# An antibody Fv against ribosomal protein S15

The starting design was an antibody Fv that lay against the helices and C-terminal strand of its target, 30S ribosomal protein S15 from Candidatus Comchoanobacteraceae.

Target sequence: MSTDNQNIDISAYKRSENDCGSPEYQIAKLTKQIAELTGHCQQNKKDKSAIKGMVSRVNKRKKLLKYLYNTSYSTFTKIVKELKIRYRIAQ

Starting design: VH: EVQLVESGGGLVQPGGSLRLSCVASGFTISEFIMNWVRQAPGKGLEWLSYIRPDGNNIYYADSVKGRFTISRDNAKNSMYLQMNSLRAEDTAVYYCVRQGLVFDEDNEPLLVISWGQGTLVTVSS VL: DIVMTQSPLSLPVTPGEPASISCRSSQSDSLGIFITVDWYLQKPGQSPQLLIYLDSDRYSGVPDRFSGSGSGTDFTLKISRVEAEDVGVYYCMQHSRRFTFGQGTRLEIK

The two are predicted to dock like this:
Amino acid sequence: MSTDNQNIDISAYKRSENDCGSPEYQIAKLTKQIAELTGHCQQNKKDKSAIKGMVSRVNKRKKLLKYLYNTSYSTFTKIVKELKIRYRIAQ
Amino acid sequence: EVQLVESGGGLVQPGGSLRLSCVASGFTISEFIMNWVRQAPGKGLEWLSYIRPDGNNIYYADSVKGRFTISRDNAKNSMYLQMNSLRAEDTAVYYCVRQGLVFDEDNEPLLVISWGQGTLVTVSS
Amino acid sequence: DIVMTQSPLSLPVTPGEPASISCRSSQSDSLGIFITVDWYLQKPGQSPQLLIYLDSDRYSGVPDRFSGSGSGTDFTLKISRVEAEDVGVYYCMQHSRRFTFGQGTRLEIK
């Protein structure tokens, strides 16, 4: 699966049918939006509003990833593998 | 550079007490989970305790619960292990291990797990 | 509590031959627990050194003769051709909430 896949099925990450805001759902949604904006920004490098929107979403996803890591490592590792989020360990 | 330096190990009688220190340099521990892991001579690795960044979530292995106390002082960039009622089976090298999620220059998640070099505790009569 | 169980505990290997180490977790409830494994090598007199993380990703500088695989409860470290420098004790580890280590597998050249 491509790491830049704009076709992520974000509904697969809902905890329940009524899930509106779980961290894994929001991360999946942001990952899809960032992939779409990255493509747009690469072709429209002077669109400062789109760049700002992409940066805002990247920062929001970082906060959610850190929150998920601290509250449910198993869910964190699952979502980084499934969404192909580049994840490394440093020593 | 990044370093974790344990100190305070030594020889102690059974029933005695000892306080280990772990001093960090090259980073601040304030965002990291800090762990103690030990290894008895010729034995495997045993996790003992951790303390989360805010100091409120502390967990212990059953083997040390009630006898050992982990603490942190973020202002001094240090973590501690107070060891009481020591037993012969507590003889081991004690490692300080940092753990936490950060983000690299490309804003991708980077898990940091760093080990100190260890300090030897010998409990012998 | 997650218990990690390694097999074998002692592994004598002829140089140039493959080696395989198994690690099994005590918990595998796919609805609530997703276990991943890191692999460490501890050479004599040294701290543990990371080889493999997230089941199968090689740490920087680790030769490609090391590979990891597995999912659910069952994880494997393979060495395609053992070299003298590979001697030491191999540990599997998970860190969902706290570090949990396998018992260790002592790899020796016979």

Every structure here was computed, and every effect reflects a model's judgment of the interface rather than a measurement. Numbering runs sequentially along each chain, not by an antibody scheme. Binder residues are marked VH or VL, and unmarked residues belong to the target.

CDR-H3 supplied most of the contacts. VH Pro109, Leu111 and Ile113 paired backbone to backbone with the target's strand at Arg88 and Ala90, while VH Leu101 and Phe103 lay against the helix carrying Leu65. Acidic side chains met the surrounding lysines and arginines, and VL covered the surface from Tyr73 to Lys81 and the end of the strand.

## Step 1: VH Asp106→Phe and VH Val112→Thr

In CDR-H3, VH Asp106 formed a salt bridge with Arg86, and VH Val112 grazed Ala90. The variant came out behind the starting design in the prediction. The phenylalanine found no lasting contact, and the threonine still only grazed Ala90. Losing the charge pair was a plausible cause, though neither mutation was tested alone.

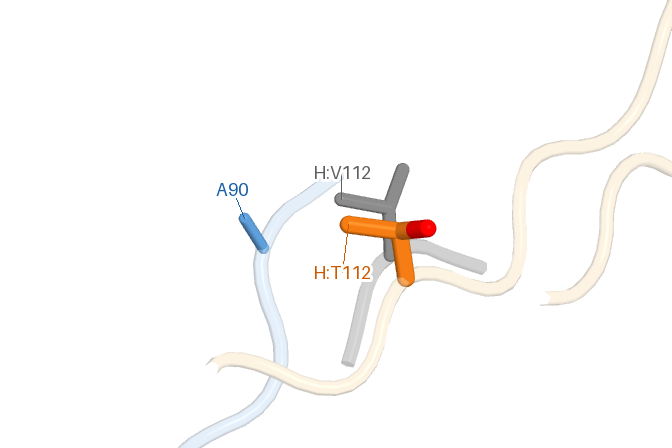
VH Val112→Thr beside Ala90, with the old side chain gray, the new one orange and target residues blue. The close-ups each come from a single predicted structure, whose polar contacts are dashed; a bond that most other predictions lack is treated as absent in the text.

## Step 2: VH Leu101→Val and VH Pro109→Leu

VH Leu101 rested on Leu65, Tyr69 and Phe76, and VH Pro109 on Ile85, Arg86 and Tyr87. The prediction put this pair ahead, making it the best design so far.

The valine sat against Lys66 and Tyr69. The leucine kept the backbone bond to Arg88 and reached Phe76, Val80 and Tyr87, while neighboring VH Glu108 gained salt bridges to Arg86 and Arg88. Leucine probably filled the hydrophobic patch between helix and strand better than proline, and the smaller valine may have made room for it.

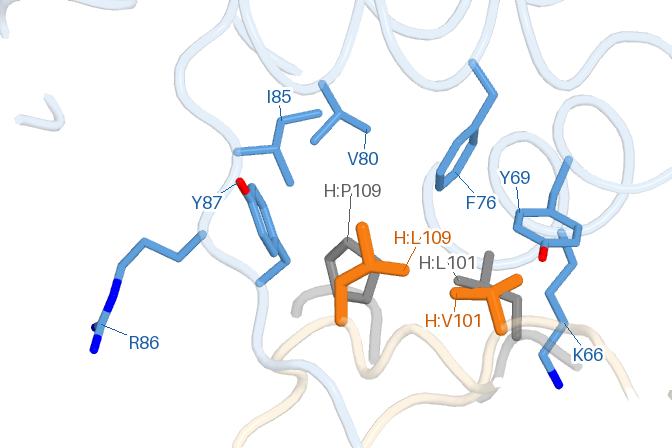
VH Pro109→Leu and VH Leu101→Val among Lys66, Tyr69, Phe76, Val80 and Tyr87.

## Step 3: VH Ile33→Leu and VL Tyr59→Leu

VH Ile33 in CDR-H1 touched Asn70, and VL Tyr59 in CDR-L2 lay on Ile89. The result was about level with the best design so far, and neither mutation was kept. VH Leu33 shifted to Tyr69, and VL Leu59 touched Ile89 and Gln91, apparently trading one adequate contact for another.

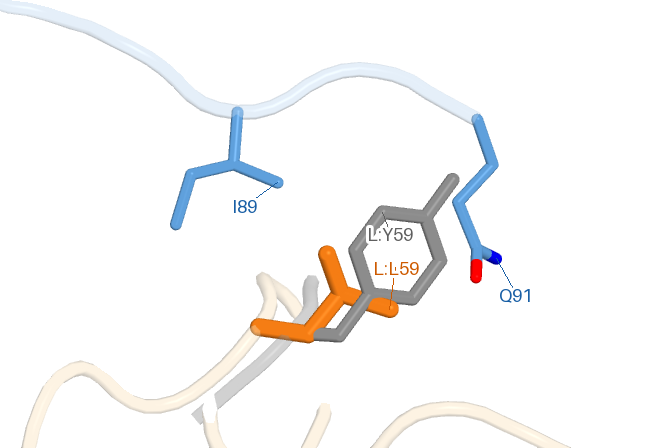
VL Tyr59→Leu beside Ile89 and Gln91.

## Step 4: VH Arg98→His and VL Phe34→Tyr

VH Arg98 only brushed Gln91, whereas VL Phe34 in CDR-L1 leaned on Ser74, Thr77 and Lys78. The prediction barely moved, so the best design so far stood. The histidine made no regular contact, and the tyrosine covered the same three residues, suggesting that the ring mattered more than the added hydroxyl.

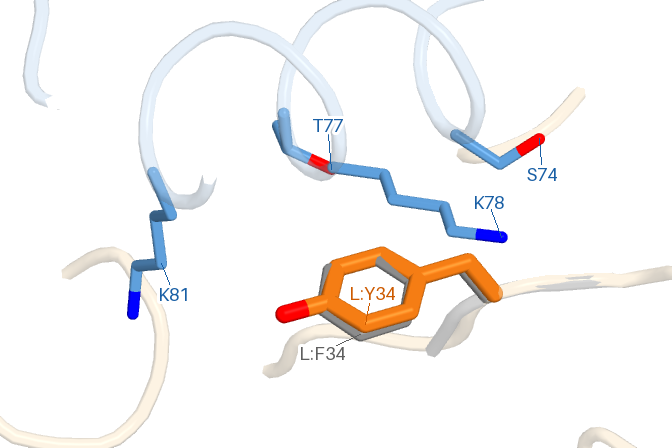
VL Phe34→Tyr against Ser74, Thr77, Lys78 and Lys81.

## Step 5: VH Phe103→Trp and VL Leu54→Ala

VH Phe103 lay across Lys62, Leu65 and Lys66. VL Leu54 in CDR-L2 contacted Thr77, Lys81 and Tyr87, with a backbone hydrogen bond to Lys81. This variant fell behind in the prediction.

Tryptophan retained Lys62 and Leu65, but alanine scarcely reached Tyr87, and VH Leu109 lost Val80. The shortened VL side chain likely left a gap, although the larger ring could also have contributed.

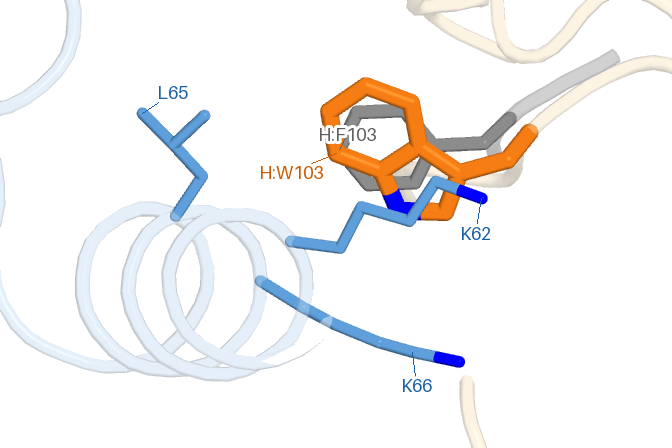
VH Phe103→Trp beside Lys62, Leu65 and Lys66.

## Step 6: VH Leu109→Arg and VH Leu111→Ile

Both leucines contacted Phe76 and Tyr87 while pairing with the target's strand, and VH Leu109 also reached Val80. The variant came out far behind. The model could not place it reliably, so there were no new contacts to read. Arginine would bring positive charge into a hydrophobic patch on an already basic surface, a likely problem, but the isoleucine's share was unknown.

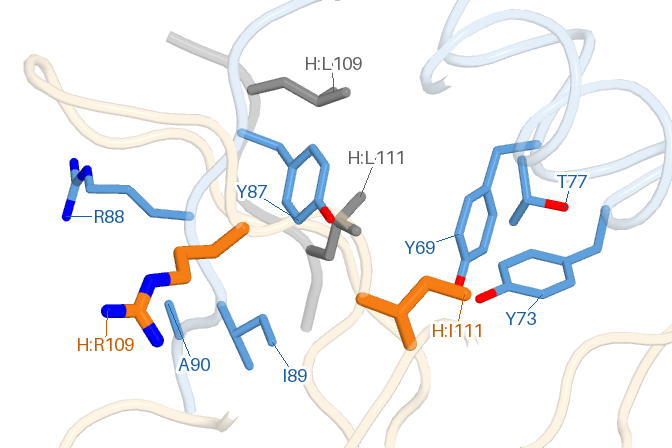
VH Leu111→Ile and VH Leu109→Arg, laid onto the earlier design's pose, near Tyr69, Tyr87, Arg88 and Ile89.

## Step 7: VH Leu111→Lys and VH Val112→Leu

VH Leu111 rested on Phe76 and Tyr87, while VH Val112 skimmed Tyr69 and Ala90. Together these mutations landed far behind in the prediction.

The lysine kept the strand pairing and lay along Tyr69, Tyr87 and Ile89, and the new leucine met Ala90. However, the Phe76 contact at VH 111 disappeared, along with both VH Glu108 salt bridges and the hold of VH Leu109 on Val80. A charge among these nonpolar surfaces may have unsettled the loop.

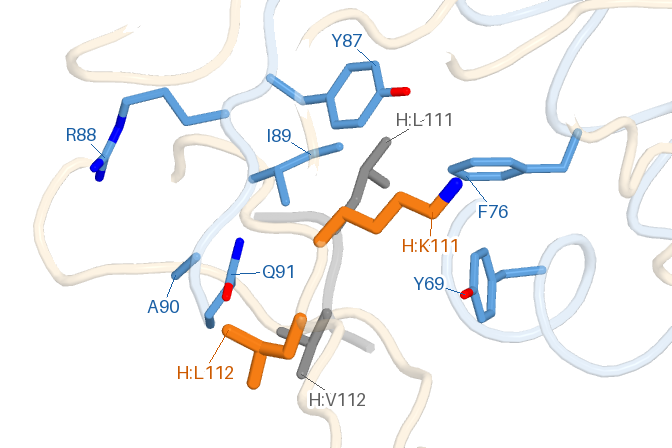
VH Leu111→Lys and VH Val112→Leu with Tyr69, Phe76, Tyr87, Ile89 and Ala90.

## Step 8: VH Gly100→Met and VH Asp104→Gly

VH Gly100 made slight contact with Tyr69, and VH Asp104 formed a salt bridge with Arg88. The prediction placed this pair well behind, with no dependable binding arrangement. Methionine may have crowded a spot suited to glycine, and removing the aspartate took away a charge partner. Either could have been responsible.

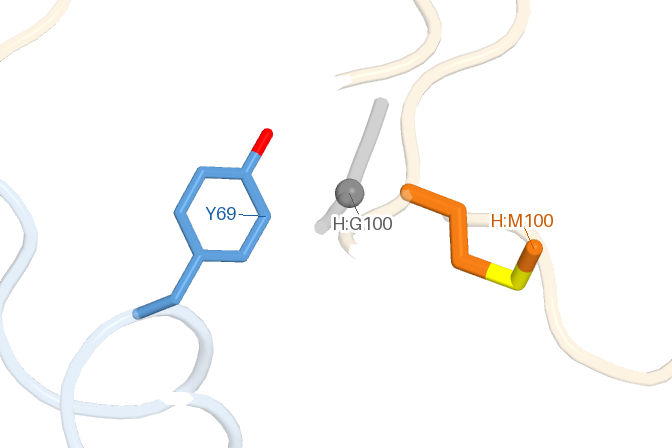
VH Gly100→Met next to Tyr69.

## Step 9: VH Leu109→Phe and VH Ser114→Asn

VH Leu109 sat on Phe76, Val80 and Tyr87, and VH Ser114 lightly touched Gln91. This design trailed by a wide margin in the prediction.

The phenylalanine spread over Leu65, Phe76, Ile85, Arg86 and Tyr87 but missed Val80, and the asparagine had no consistent partner. VH Phe103 also lost Leu65, and VH Glu31 lost its salt bridge to Lys66. The ring seemed to touch more while fitting less well.

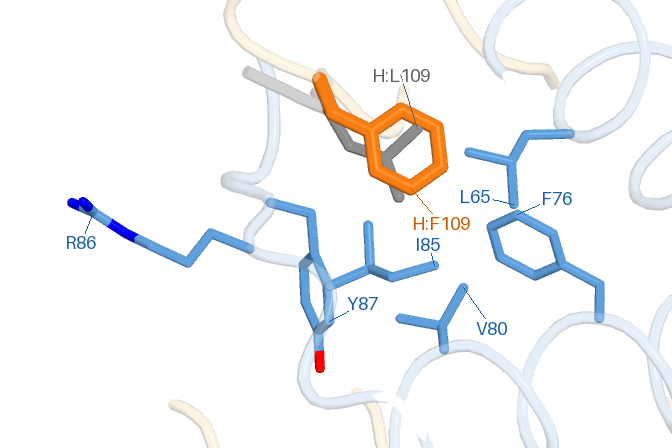
VH Leu109→Phe among Leu65, Phe76, Val80, Ile85, Arg86 and Tyr87.

## Step 10: VH Gly100→Ala and VH Leu110→Val

VH Gly100 skirted Tyr69, and VH Leu110 lay against Arg88. The pair came out behind the best design so far.

Alanine still hardly touched Tyr69, and the valine contacted Arg88 and Ala90. Elsewhere, VH Val101 lost Lys66 and VH Leu109 lost Val80. Even a methyl group at VH 100 may have shifted the loop, a reading consistent with the methionine variant.

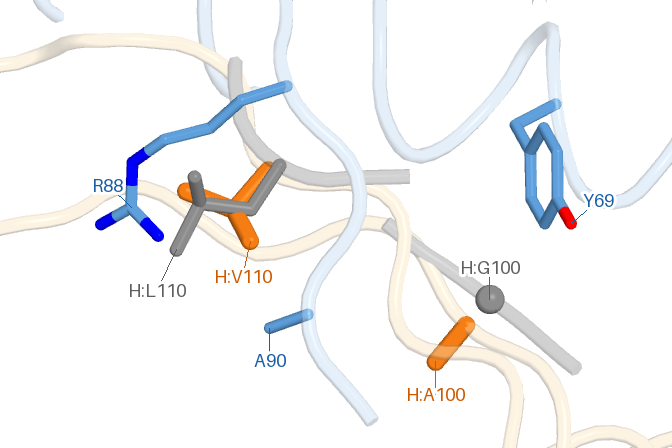
VH Leu110→Val and VH Gly100→Ala with Tyr69, Arg88 and Ala90.

## Step 11: VH Asn107→Ser and VH Leu110→Val

VH Asn107 hydrogen-bonded to Lys62, and VH Leu110 again started against Arg88. This combination moved ahead in the prediction and became the best design so far.

Both contacts persisted, so they did not explain the gain. Valine's β-branched shape generally suits a strand, which might have helped. Its presence here also made the alanine the likelier culprit in step 10.

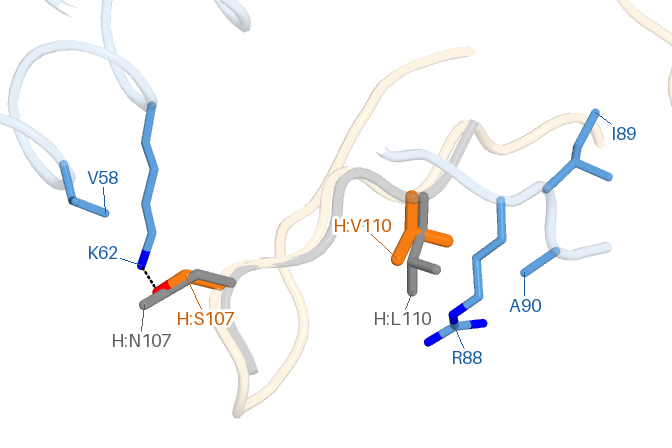
VH Asn107→Ser and VH Leu110→Val near Lys62, Arg88 and Ala90.

## Step 12: VH Ile113→Val and VL Tyr59→Thr

VH Ile113 shared a backbone hydrogen bond with Ala90, and VL Tyr59 now touched Ile89 and Gln91. The variant ran roughly even with the best design so far and was not kept.

Valine preserved the backbone bond and threonine retained Ile89, although VL His95 lost its hydrogen bond to Tyr73. As in step 3, VL 59 appeared not to need an aromatic ring.

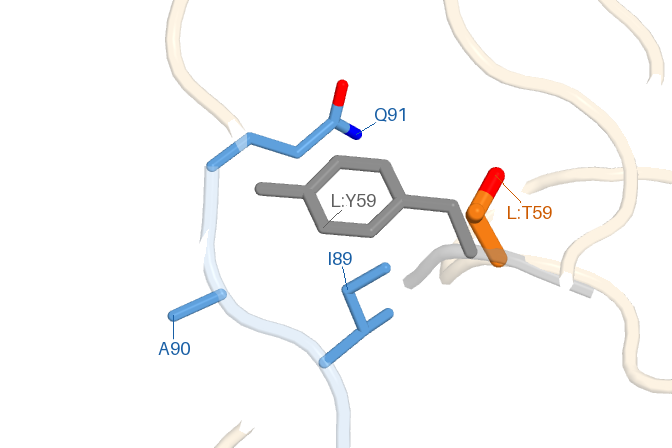
VL Tyr59→Thr beside Ile89, Ala90 and Gln91.

## Step 13: VH Ser107→Gly and VL Arg97→Gly

VH Ser107 hydrogen-bonded to Lys62, while VL Arg97 in CDR-L3 had no regular target contact. The prediction was essentially a tie, and neither mutation was carried forward. VH Gly107 only grazed Lys62, and VL Gly97 stayed clear of the target. The serine's hydrogen bond therefore seemed dispensable.

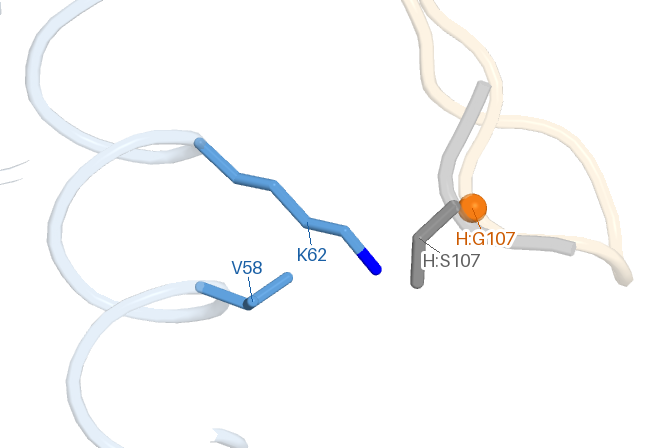
VH Ser107→Gly near Val58 and Lys62.

## Step 14: VH Val101→Glu and VL Ile33→Val

VH Val101 nestled against Lys66 and Tyr69, whereas VL Ile33 made no sustained contact. The pair dropped far behind in the prediction, and its position on the target was uncertain. Despite the nearby lysine, a carboxylate was probably a poor match for a site that had accepted leucine and valine.

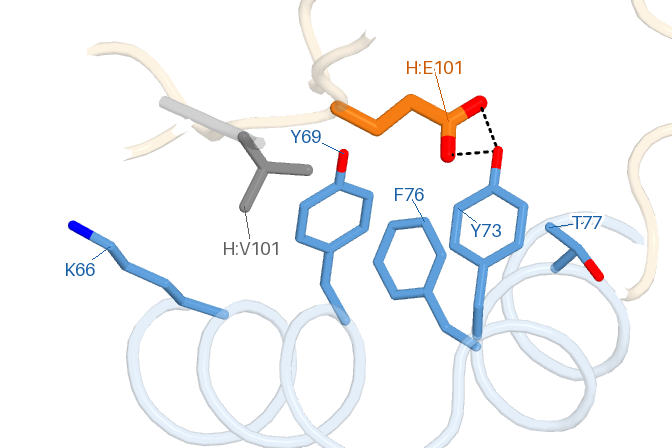
VH Val101→Glu among Lys66, Tyr69, Tyr73, Phe76 and Thr77.

## Step 15: VH Ser107→Gly and VH Leu109→Pro

VH Ser107 bonded to Lys62, and VH Leu109 occupied the patch of Phe76, Val80 and Tyr87. This variant came out a long way behind.

The glycine made only glancing contacts. Proline kept the Arg88 backbone bond and touched Phe76, Ile85, Arg86 and Tyr87, but not Val80. Because the same glycine had been tolerated in step 13, the evidence pointed to the loss of leucine.

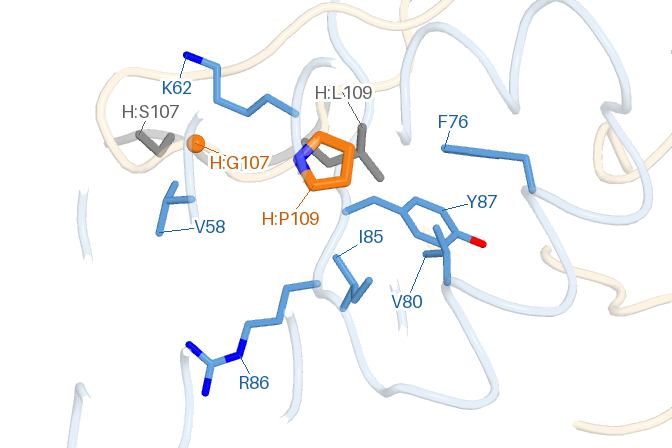
VH Leu109→Pro and VH Ser107→Gly with Lys62, Phe76, Val80 and Tyr87.

## Step 16: VH Phe103→Gly and VH Glu108→Phe

VH Phe103 covered Lys62 and Leu65, while VH Glu108 by now only brushed Arg86, Tyr87 and Arg88. The prediction left this design far behind, without a trustworthy placement. Stripping the ring from the helix and removing an acid near two arginines were both plausible costs, and they could not be separated.

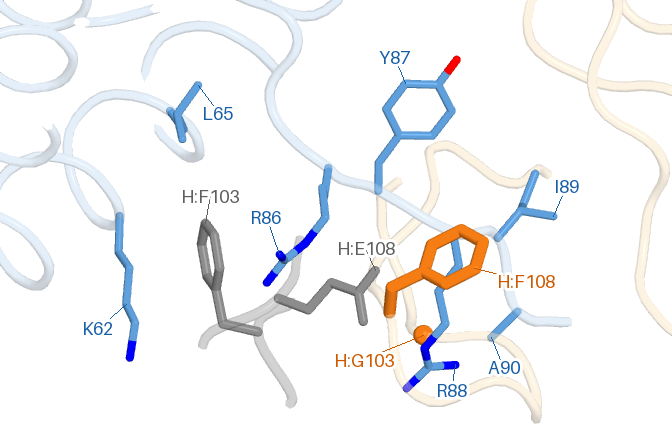
VH Glu108→Phe and VH Phe103→Gly, laid onto the earlier design's pose, near Lys62, Leu65, Arg86 and Arg88.

## Step 17: VH Phe103→Leu and VL Ser96→Lys

VH Phe103 lay on Lys62 and Leu65, and VL Ser96 in CDR-L3 skimmed Tyr73 and Ser74. Here the variant came out behind by a large margin.

The leucine left Leu65 for Lys62, Lys63 and Lys66, and the new lysine hardly met Tyr73. The hydrogen bonds from VH Gly100 to Tyr69 and VH Ser107 to Lys62 vanished, as did the Val80 contact. Leucine may have seated the loop less well than phenylalanine, though extra positive charge facing a basic target could also have hurt.

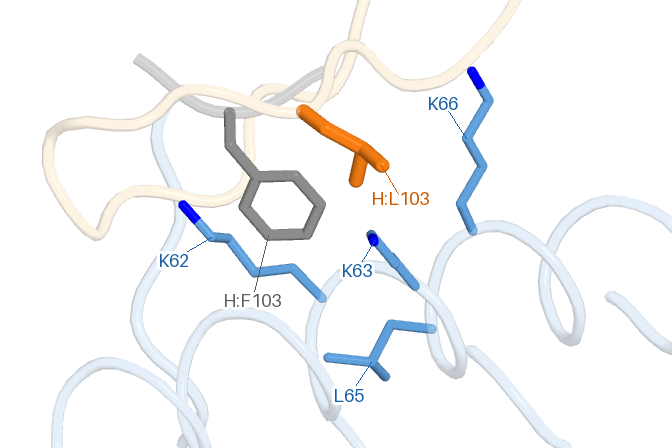
VH Phe103→Leu beside Lys62, Lys63, Leu65 and Lys66.

## Step 18: VH Leu109→Trp and VL His95→Val

VH Leu109 contacted Phe76, Val80 and Tyr87, and VL His95 in CDR-L3 both touched and hydrogen-bonded to Tyr73. The prediction set this pair far behind.

Tryptophan extended to Lys62, Leu65 and Lys66 and missed Val80, while VH Val101 lost Lys66 and VH Phe103 lost Leu65. The new valine touched Tyr73 without the hydrogen bond. Since that bond had disappeared with little effect in step 12, the bulky ring was the likelier cause.

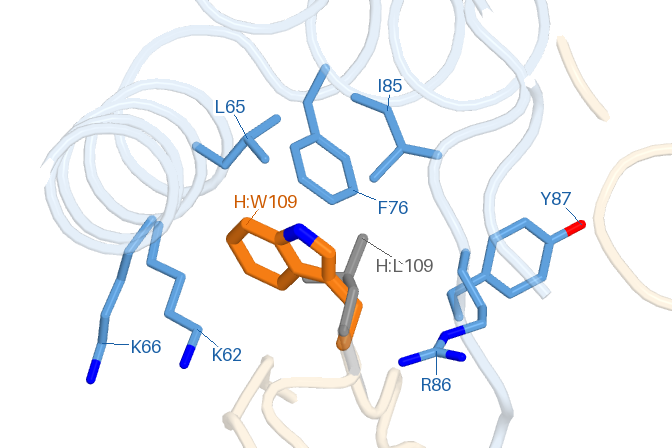
VH Leu109→Trp among Lys62, Leu65, Lys66, Phe76 and Tyr87.

## The resulting design

The best design overall came from step 11 and carried VH Leu101→Val, Asn107→Ser, Pro109→Leu and Leu110→Val. It came out ahead of the start, with a confidently predicted interface.

Final design: VH: EVQLVESGGGLVQPGGSLRLSCVASGFTISEFIMNWVRQAPGKGLEWLSYIRPDGNNIYYADSVKGRFTISRDNAKNSMYLQMNSLRAEDTAVYYCVRQGVVFDEDSELVLVISWGQGTLVTVSS VL: DIVMTQSPLSLPVTPGEPASISCRSSQSDSLGIFITVDWYLQKPGQSPQLLIYLDSDRYSGVPDRFSGSGSGTDFTLKISRVEAEDVGVYYCMQHSRRFTFGQGTRLEIK

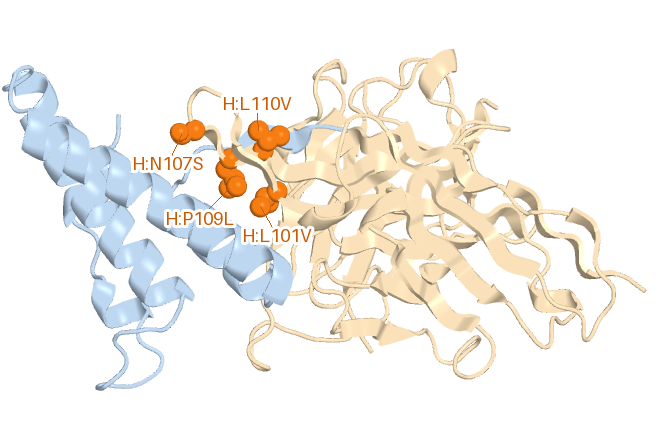
The whole final complex, with the target pale blue, the binder pale orange and side chains that differ from the start as orange spheres.

## What this target wants from a binder

The predictions favored a CDR-H3 that paired with the target's strand at Arg88 and Ala90 and placed leucines at VH 109 and 111 against Phe76. The clearest preference was at VH 109, where only leucine was seen to reach Val80. Along the neighboring helix, they favored glycine at VH 100, a compact hydrophobic residue at VH 101 and phenylalanine at VH 103.

The favored design also kept acids facing basic residues: VH Glu31 with Lys66, VH Asp104 with Arg88 and VL Asp55 with Lys81. VL 34 accepted phenylalanine or tyrosine, leucine looked preferable to alanine at VL 54, and VL 59 and VH 107 tolerated several side chains.

Because mutations came in pairs, individual effects remained inferences. Still, the predictions argued against charges at VH 101, 109 or 111, proline or large rings at VH 109, any added bulk at VH 100, and giving up the acids in CDR-H3.